# Shaping a minibinder interface against a bacterial CENP-V/GFA protein

The target is a bacterial CENP-V/GFA domain-containing protein, possibly just one domain of it. Its binding site combines largely hydrophobic strand residues with several loops, including a proline-rich stretch near the C-terminus.

Target sequence: MAGFTGGCLCKAVTYKSNADPLMILNCHCENCRRLTGSVFGTNLFVPENQLQFDGEVTTFRHKADSGNSMTRQFCTKCGTQLFGKSSGRHSVVSVRAGTVDDLNIIKPNMNVFTDSMVPSTPLDPNLPSATKMPPKLPGAN

Starting minibinder, 63 residues: LKKYSKKETKLIKMGVWIIAIFQGAKLEDLLAIKKAIDADDANKVKELFKKIFGVPYDPKYKQ

Backbone model:
């Protein structure tokens, strides 16, 4: 069966994705570290139209280093970080991996933004890494 | 069609995938790339990249 479920610590917010993750990334950027209070954040990316949630979330908006507008949603009652969206990623939302019910699906594909990583962080040598955001493509508009 | 080693295929898949997600490819295009990635079809992944972005994939676009 495709998809997964999860929720916040207090269970006031629950969610279901009807799709398997498009990608699972370990993000070492400062924003992910500060938002989670963790050494890095692991995010599952899914189509926005495949994710449904129940319960009340609070929204925080900020600018990423790329200039993109970021939307962060967390449980209004317990503060658990749940969902993220970037203006630069059409129709894709992220889910914080630590909120997923079936932990066996959390198999990261890649480490990203490793230029910003906590220096003592051990990296899985079998995972590919990217140090920073890819450059803008030539001819793309 | 070119034959790619296991290492070349892995690099092509991951480089194309990260760019497609962060450069705002449409959902239908992301799904097509995902299917080609799951099939380990590096030629199809590169073909889709060129169709979506209008330029051939170059490994230096990653990082």
């Amino acid at each position: 069966m495709a998809g997964f479920t999860g929720g916040c610590l207090c269970k006031a917010v629950t969610y279901k994705s009807n799709a398997d993750p498009l990608m699972i990334l370990n993000c070492h950027c400062e924003n992910c570290r500060r938002l989670t209070g963790s050494v890095f954040g692991t995010n599952l990316f899914v189509p926005e139209n495949q994710l449904q949630f129940d319960g009340e979330v609070t929204t925080f908006r900020h600018k990423a280093d790329s200039g993109n507008s970021m939307t962060r949603q967390f449980c209004t009652k317990c503060g658990t970080q749940l969902f993220g969206k970037s203006s630069g990623r059409h129709s894709v939302v992220s889910v914080r991996a630590g909120t997923v019910d079936d932990l066996n699906i959390i198999k990261p594909n890649m480490n990203v933004f490793t230029d910003s990583m906590v220096p003592s962080t051990p990296l899985d040598p079998n995972l590919p890494s990217a140090t920073k955001m890819p450059p803008k493509l030539p001819g793309a508009n | 069609l070119k034959k790619y080693s296991k290492k070349e295929t892995k690099l092509i898949k991951m480089g194309v995938w990260i760019i497609a997600i962060f450069q705002g490819a449409k959902l239908e295009d992301l799904l097509a790339i995902k299917k080609a990635i799951d099939a380990d079809d590096a030629n199809k992944v590169k073909e889709l990249f060129k169709k979506i972005f209008g330029v051939p994939y170059d490994p230096k676009y990653k990082q």

All structures and binding effects here are inferred by computation rather than measured.

At the outset, binder helix 1 lies across target Leu22, Met23, Leu25 and Met110. Helix 2 reaches target Pro47, and helix 3 meets target Leu137. Each round mutates the baseline, meaning the best design so far.

## Helix 2, the loops and the interface edges

Round 1 puts glutamate in place of Leu31 and arginine in place of Lys60. Next to the baseline, this variant is predicted to bind about equally well. Leu31, on helix 2, only grazes target Leu22, and glutamate finds no lasting partner. Loop position 60 has none with either side chain, so little seems to be at stake.

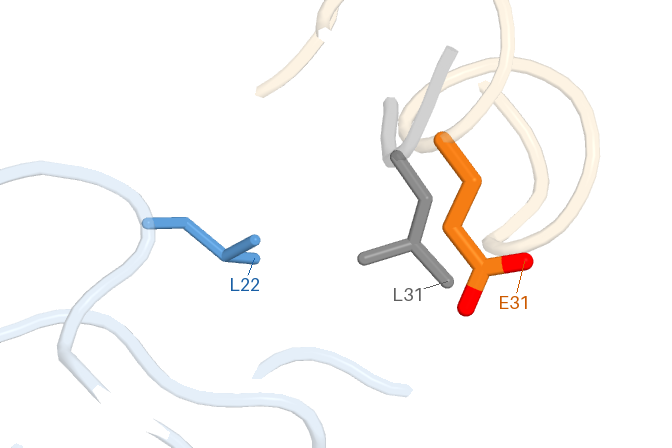
Glutamate (orange) in place of Leu31 (gray), with target Leu22 (blue). These views use one predicted model apiece and draw its polar contacts as dashes; the text follows the consensus of the predictions, so the two can differ.

With leucine in place of Tyr61 in round 2, the modelled interaction is preserved. From the binder's C-terminal loop, both side chains rest against target Leu137, suggesting that this contact does not require an aromatic ring.

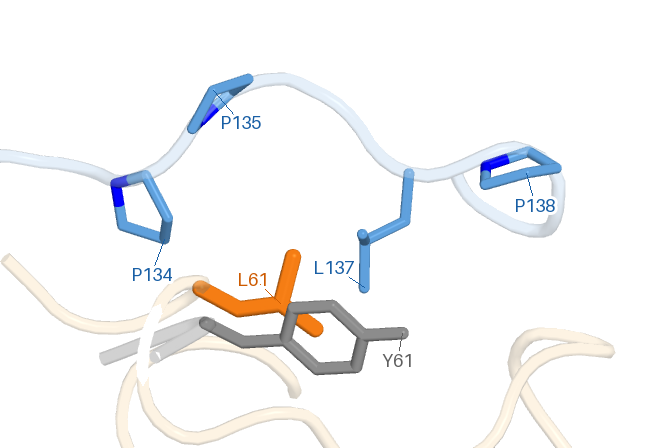
Leucine in place of Tyr61, with target Pro134, Pro135, Leu137 and Pro138.

Round 3 combines arginine in place of Lys10 with isoleucine in place of Leu27. In the model, the pair leaves binding no better or worse. On helix 1, arginine keeps lysine's hydrogen bond to the target's Asn126 backbone and its packing against Pro128. On helix 2, isoleucine retains target Pro47 but loses Ser91.

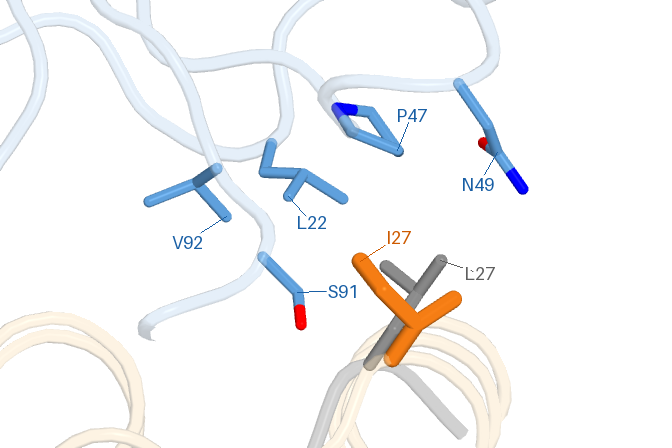
Isoleucine in place of Leu27, with target Pro47, Asn49 and Ser91.

In round 4, the binder carrying threonine in place of Ser5 shows essentially no change in predicted affinity. This loop position makes no consistent contact with the target before or after.

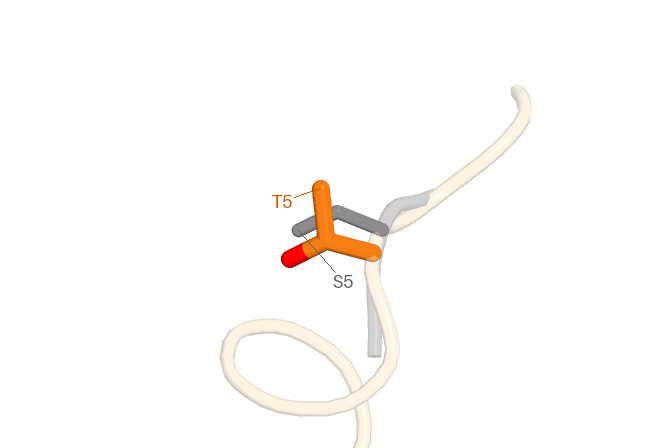
Threonine in place of Ser5, with no target residue near enough to draw.

Round 5 puts leucine in place of Ala25, and the variant is expected to bind about as well as the baseline. Either residue, in the loop after helix 1, merely brushes target His90, so the extra bulk apparently finds nothing to fill.

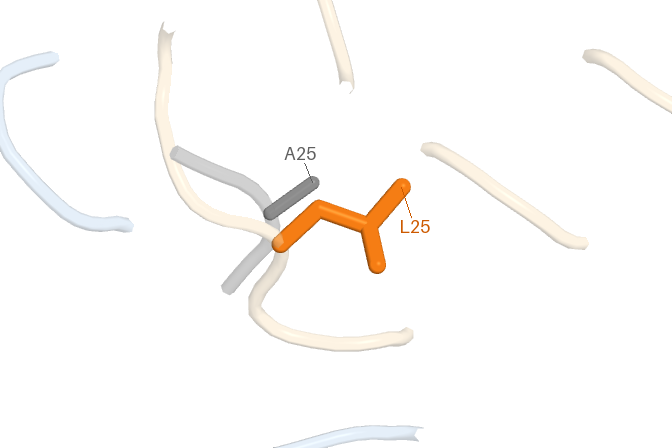
Leucine in place of Ala25, with no target residue in drawing range.

With aspartate in place of Lys26 in round 6, the computed interaction holds steady. Neither loop residue engages the target, which probably explains why reversing the charge is tolerated.

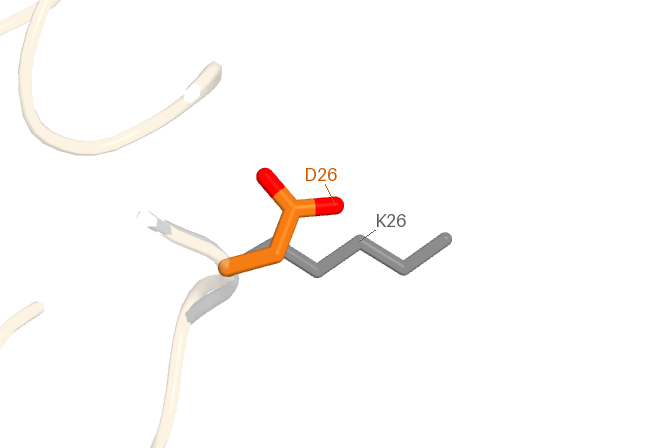
Aspartate in place of Lys26, with no target residue close enough to show.

## Helices 1 and 2 and the binder's tail

Round 7 puts aspartate in place of Phe22 and leucine in place of Lys34. In the model, this leaves the binder far worse at binding. Phe22, on helix 1, nestles among target Leu25, Arg89, Phe113 and Met133, while Lys34, on helix 2, lies against target Leu22. The variant cannot be placed reliably, so its contacts are unknown. Trading a large ring for a short, charged group in mostly nonpolar surroundings is a plausible cause, but neither mutation is tested alone.

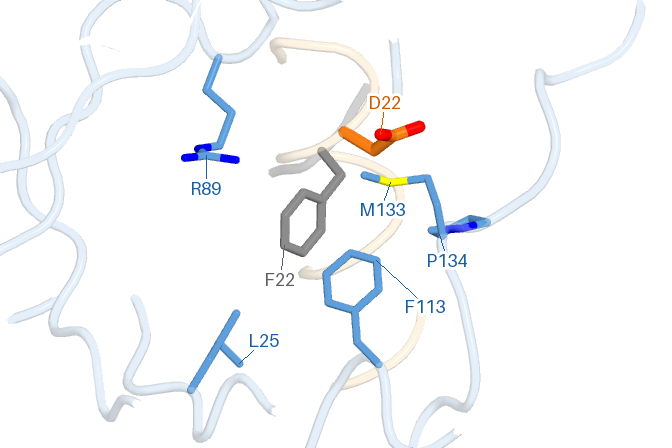
Aspartate in place of Phe22, overlaid on the earlier design's pose, with target Leu25, Arg89, Phe113 and Met133.

In round 8, histidine in place of Gln63 brings no appreciable change in predicted affinity. The binder's last residue only skims the target loop around Ser129 to Lys132, and histidine sits similarly loosely.

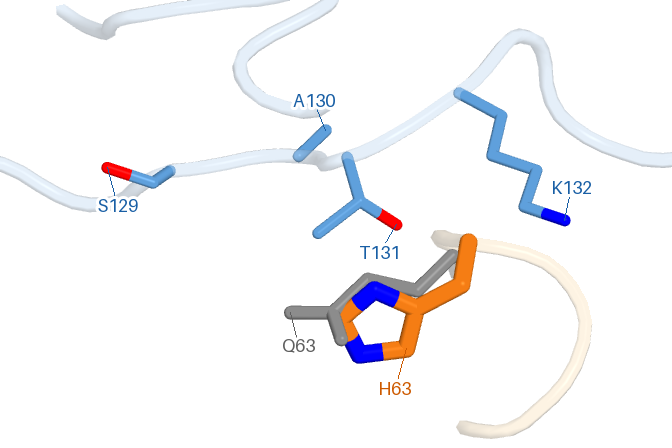
Histidine in place of Gln63, with target Ser129, Ala130, Thr131 and Lys132.

Round 9 puts arginine in place of Lys34, giving a variant predicted to match the baseline. Packing against target Leu22 gives way to a hydrogen bond with its backbone, apparently an even trade. The starting design remains the baseline.

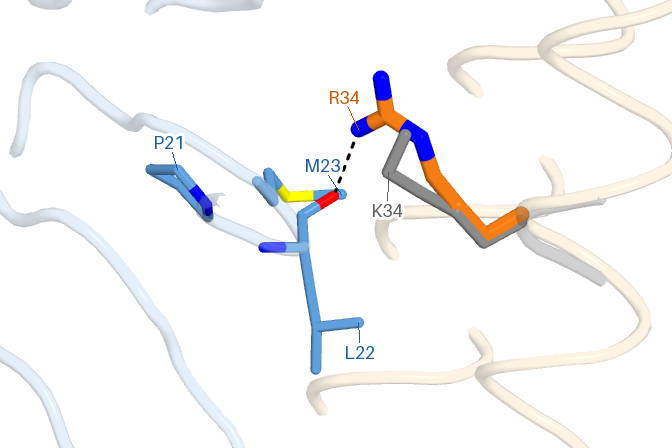
Arginine in place of Lys34, with target Pro21, Leu22 and Met23.

Round 10 puts asparagine in place of Leu11 and methionine in place of Trp17, both on helix 1. The modelled interaction is greatly strengthened. Asn11 lightly touches target Pro128, where leucine had no stable contact. Methionine keeps tryptophan's contact with target Met23 but gives up both packing and a backbone hydrogen bond at Leu22.

Nearby, binder Met14 and Ile18 now reach target Met23, and binder Phe22 reaches target Phe45, although some contact with the target's C-terminal loop is lost. A slimmer, flexible side chain may let the helix settle onto the strands, but the two mutations' contributions cannot be separated. Both enter the baseline.

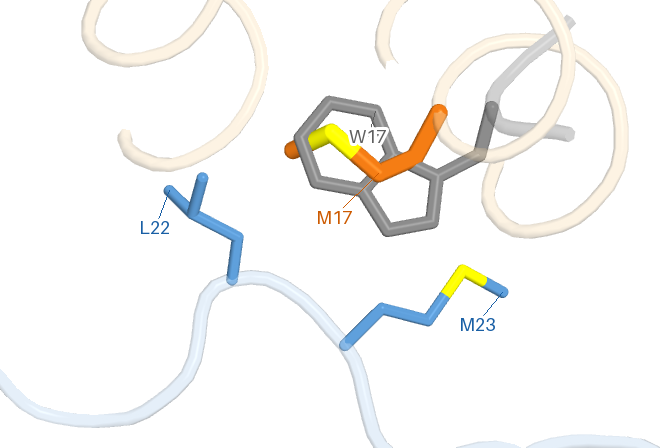
Methionine in place of Trp17, with target Leu22 and Met23.

## Around the turn between helices 1 and 2

Round 11 pairs isoleucine in place of Asn11 with histidine in place of Gly24. Modelled binding becomes far worse. In the baseline, Asn11 brushes target Pro128, and Gly24 forms a backbone-to-backbone hydrogen bond with target Gly88. The variant has no trustworthy bound arrangement. Glycine permits backbone angles that other residues resist, so histidine may disturb this turn, though isoleucine could also contribute.

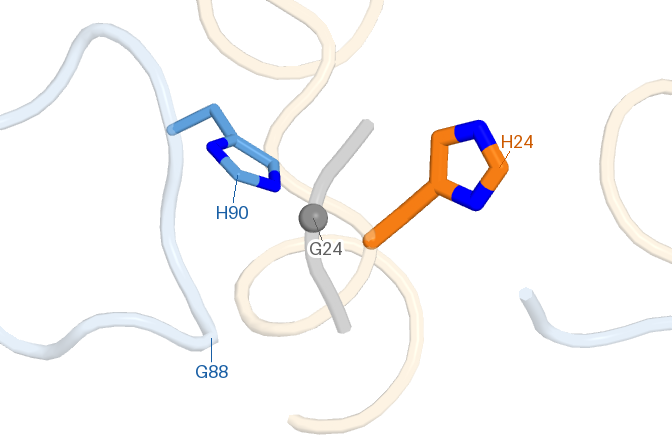
Histidine in place of Gly24, with target Gly88 and His90.

In round 12, the binder carrying phenylalanine in place of Leu31 loses predicted affinity. Leucine lightly touches target Leu22 and Pro47, whereas the ring packs against Pro47. These contacts do not explain the loss.

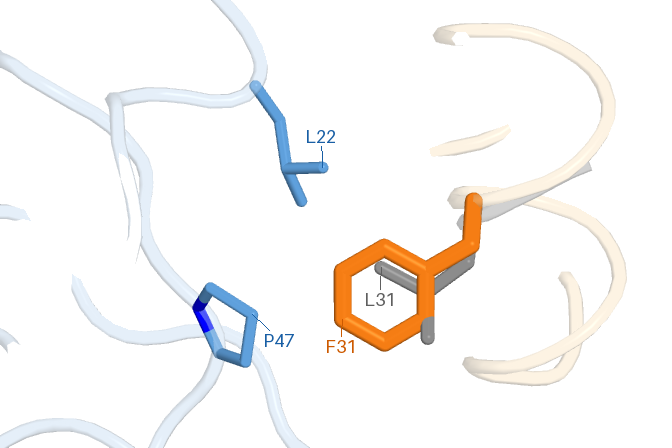
Phenylalanine in place of Leu31, with target Leu22 and Pro47.

Round 13 puts tyrosine in place of Ile21 and phenylalanine in place of Gln23, at the end of helix 1. The variant is predicted to bind worse than the baseline. Tyrosine keeps target Phe45 and exchanges Arg89 for Met23 and Val92. Phenylalanine lies against target Pro134, Lys136 and Leu137, but glutamine's hydrogen bonds to the Pro135 and Leu137 backbone disappear. Leaving that backbone without a polar partner may be costly, although tyrosine could equally be responsible.

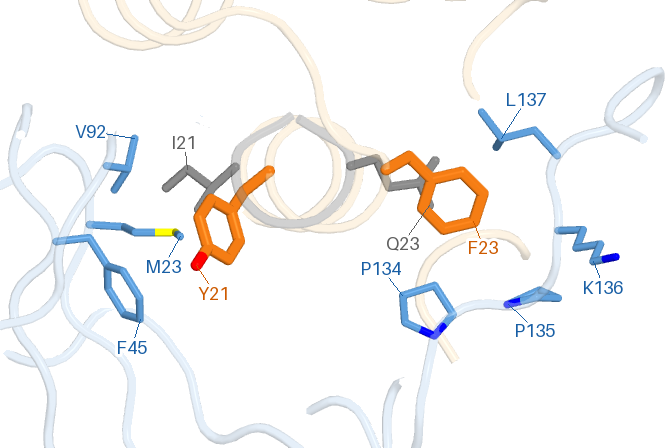
Phenylalanine in place of Gln23 and tyrosine in place of Ile21, with target Met23, Phe45, Val92 and Pro134 through Leu137.

## Along the target's C-terminal loop

Round 14 again puts leucine in place of Tyr61, now on the round 10 baseline. The computed interaction is preserved. Tyrosine's packing against target Leu137 loosens to a glancing touch on Pro134 and Leu137, suggesting that this position contributes little.

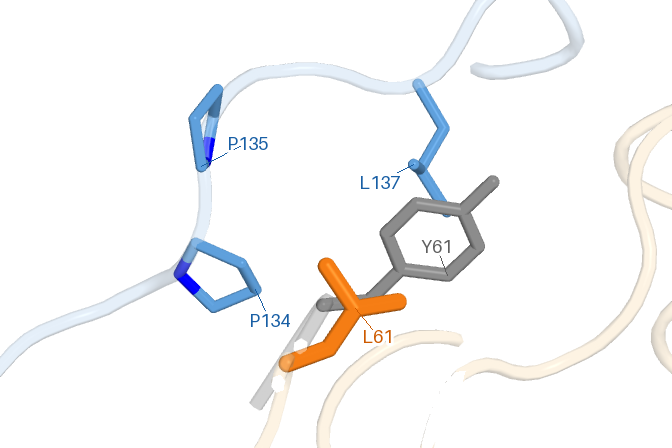
Leucine in place of Tyr61, with target Pro134, Pro135 and Leu137.

In round 15, alanine in place of Lys10 leaves modelled binding no better or worse. Both the hydrogen bond to target Asn126 and the packing against Pro128 vanish, so lysine's contacts seem to offer little net benefit.

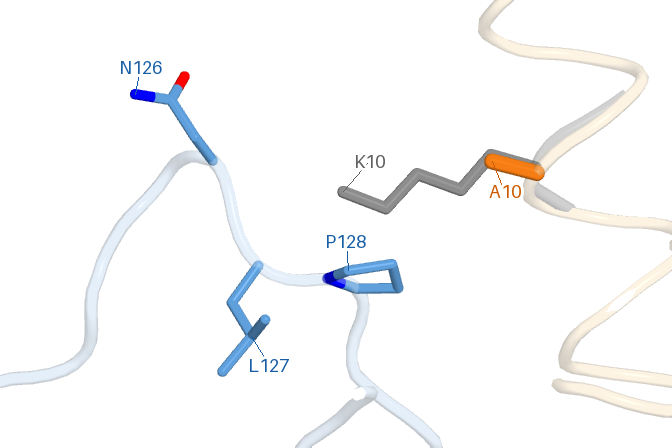
Alanine in place of Lys10, with target Asn126, Leu127 and Pro128.

In round 16, the binder carrying leucine in place of Lys10 gains predicted affinity. Leucine drops the bond to target Asn126 but stays against Pro128. Binder Met14 now meets that proline too, and binder Lys62 regains a hydrogen bond to the target's Ser129 backbone. Leucine may cover the proline ring, which alanine cannot reach, without the cost of partly burying a charged lysine or arginine. It joins the baseline.

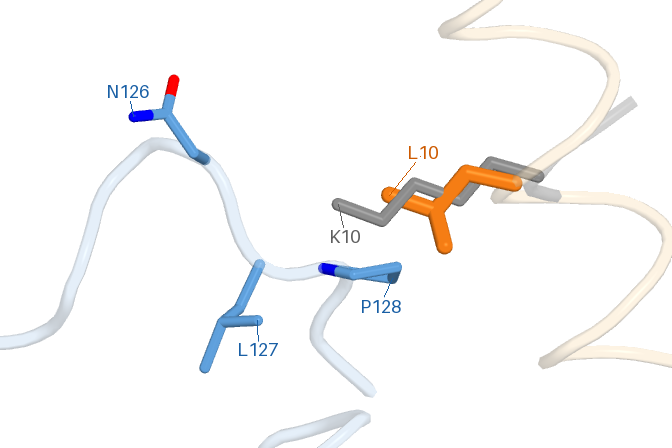
Leucine in place of Lys10, with target Asn126, Leu127 and Pro128.

## Across the target's strands

Round 17 puts glutamine in place of Leu27, and the variant is expected to bind about equally well. Glutamine keeps the contact with target Pro47 and adds a hydrogen bond to Asn49. That bond may only repay the cost of shedding water, and Leu27 stays.

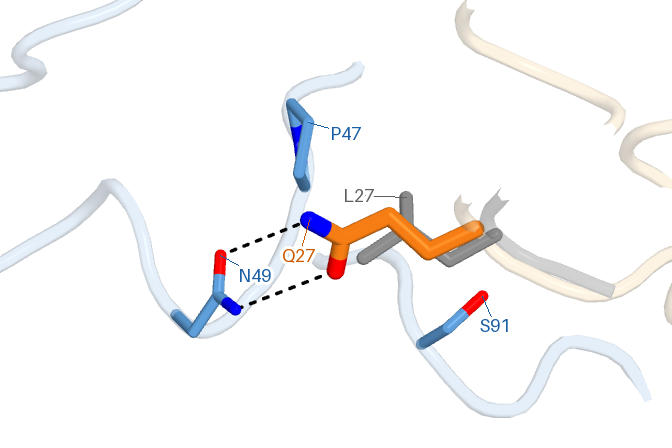
Glutamine in place of Leu27, with target Pro47, Asn49 and Ser91.

With phenylalanine in place of Ile18 in round 18, the predicted interaction is strengthened. From helix 1, the ring retains target Met23, Met110 and Val112, loses Leu25, and adds Ala130 and Pro134. Binder Gln23 also gains a hydrogen bond to the target's Pro134 backbone. The larger side chain probably helps by bridging the strands and the C-terminal loop, and it is kept.

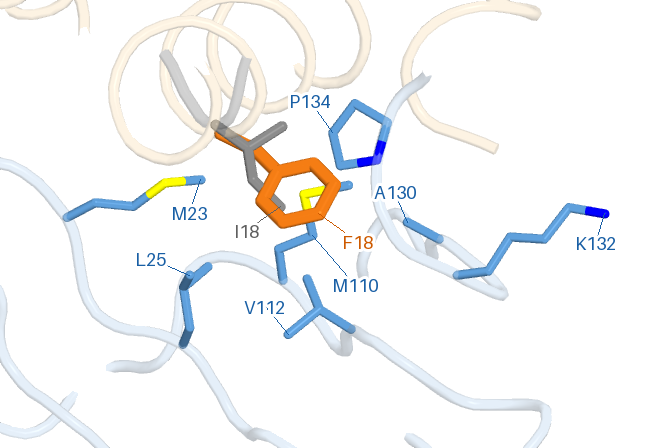
Phenylalanine in place of Ile18, with target Met23, Leu25, Met110, Val112, Ala130 and Pro134.

## The whole interface

The best design overall carries Leu10, Asn11, Met17 and Phe18, and is predicted to bind far better than the start, with a confidently modelled interface.

Final sequence: LKKYSKKETLNIKMGVMFIAIFQGAKLEDLLAIKKAIDADDANKVKELFKKIFGVPYDPKYKQ

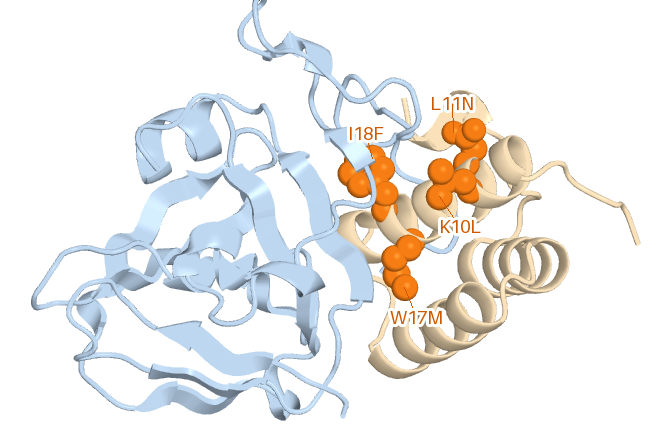
The final complex, with the target pale blue, the binder pale orange and side chains that differ from the start as orange spheres.

The predictions favor a largely hydrophobic face on binder helix 1. That means leucine at 10 against target Pro128, methionines at 14 and 17 over target Met23, and phenylalanines at 18 and 22 spanning strands and loop. Met17 is supported only together with Asn11. Around the helix end, they favor keeping Ile21 against target Phe45, along with polar Gln23 and small Gly24, which both hydrogen-bond to target backbone. Binder Phe49 and Phe53 cover target Leu137, though neither is varied.

Binder positions 5, 25, 26, 27, 60, 61 and 63 tolerate the substitutions tried, without predicted gain. The predictions disfavor phenylalanine at 31 and three pairings: Asp22 with Leu34, Ile11 with His24, and Tyr21 with Phe23. Overall, they reward well-fitted nonpolar packing along helix 1, with the hydrogen bonds near its end left intact.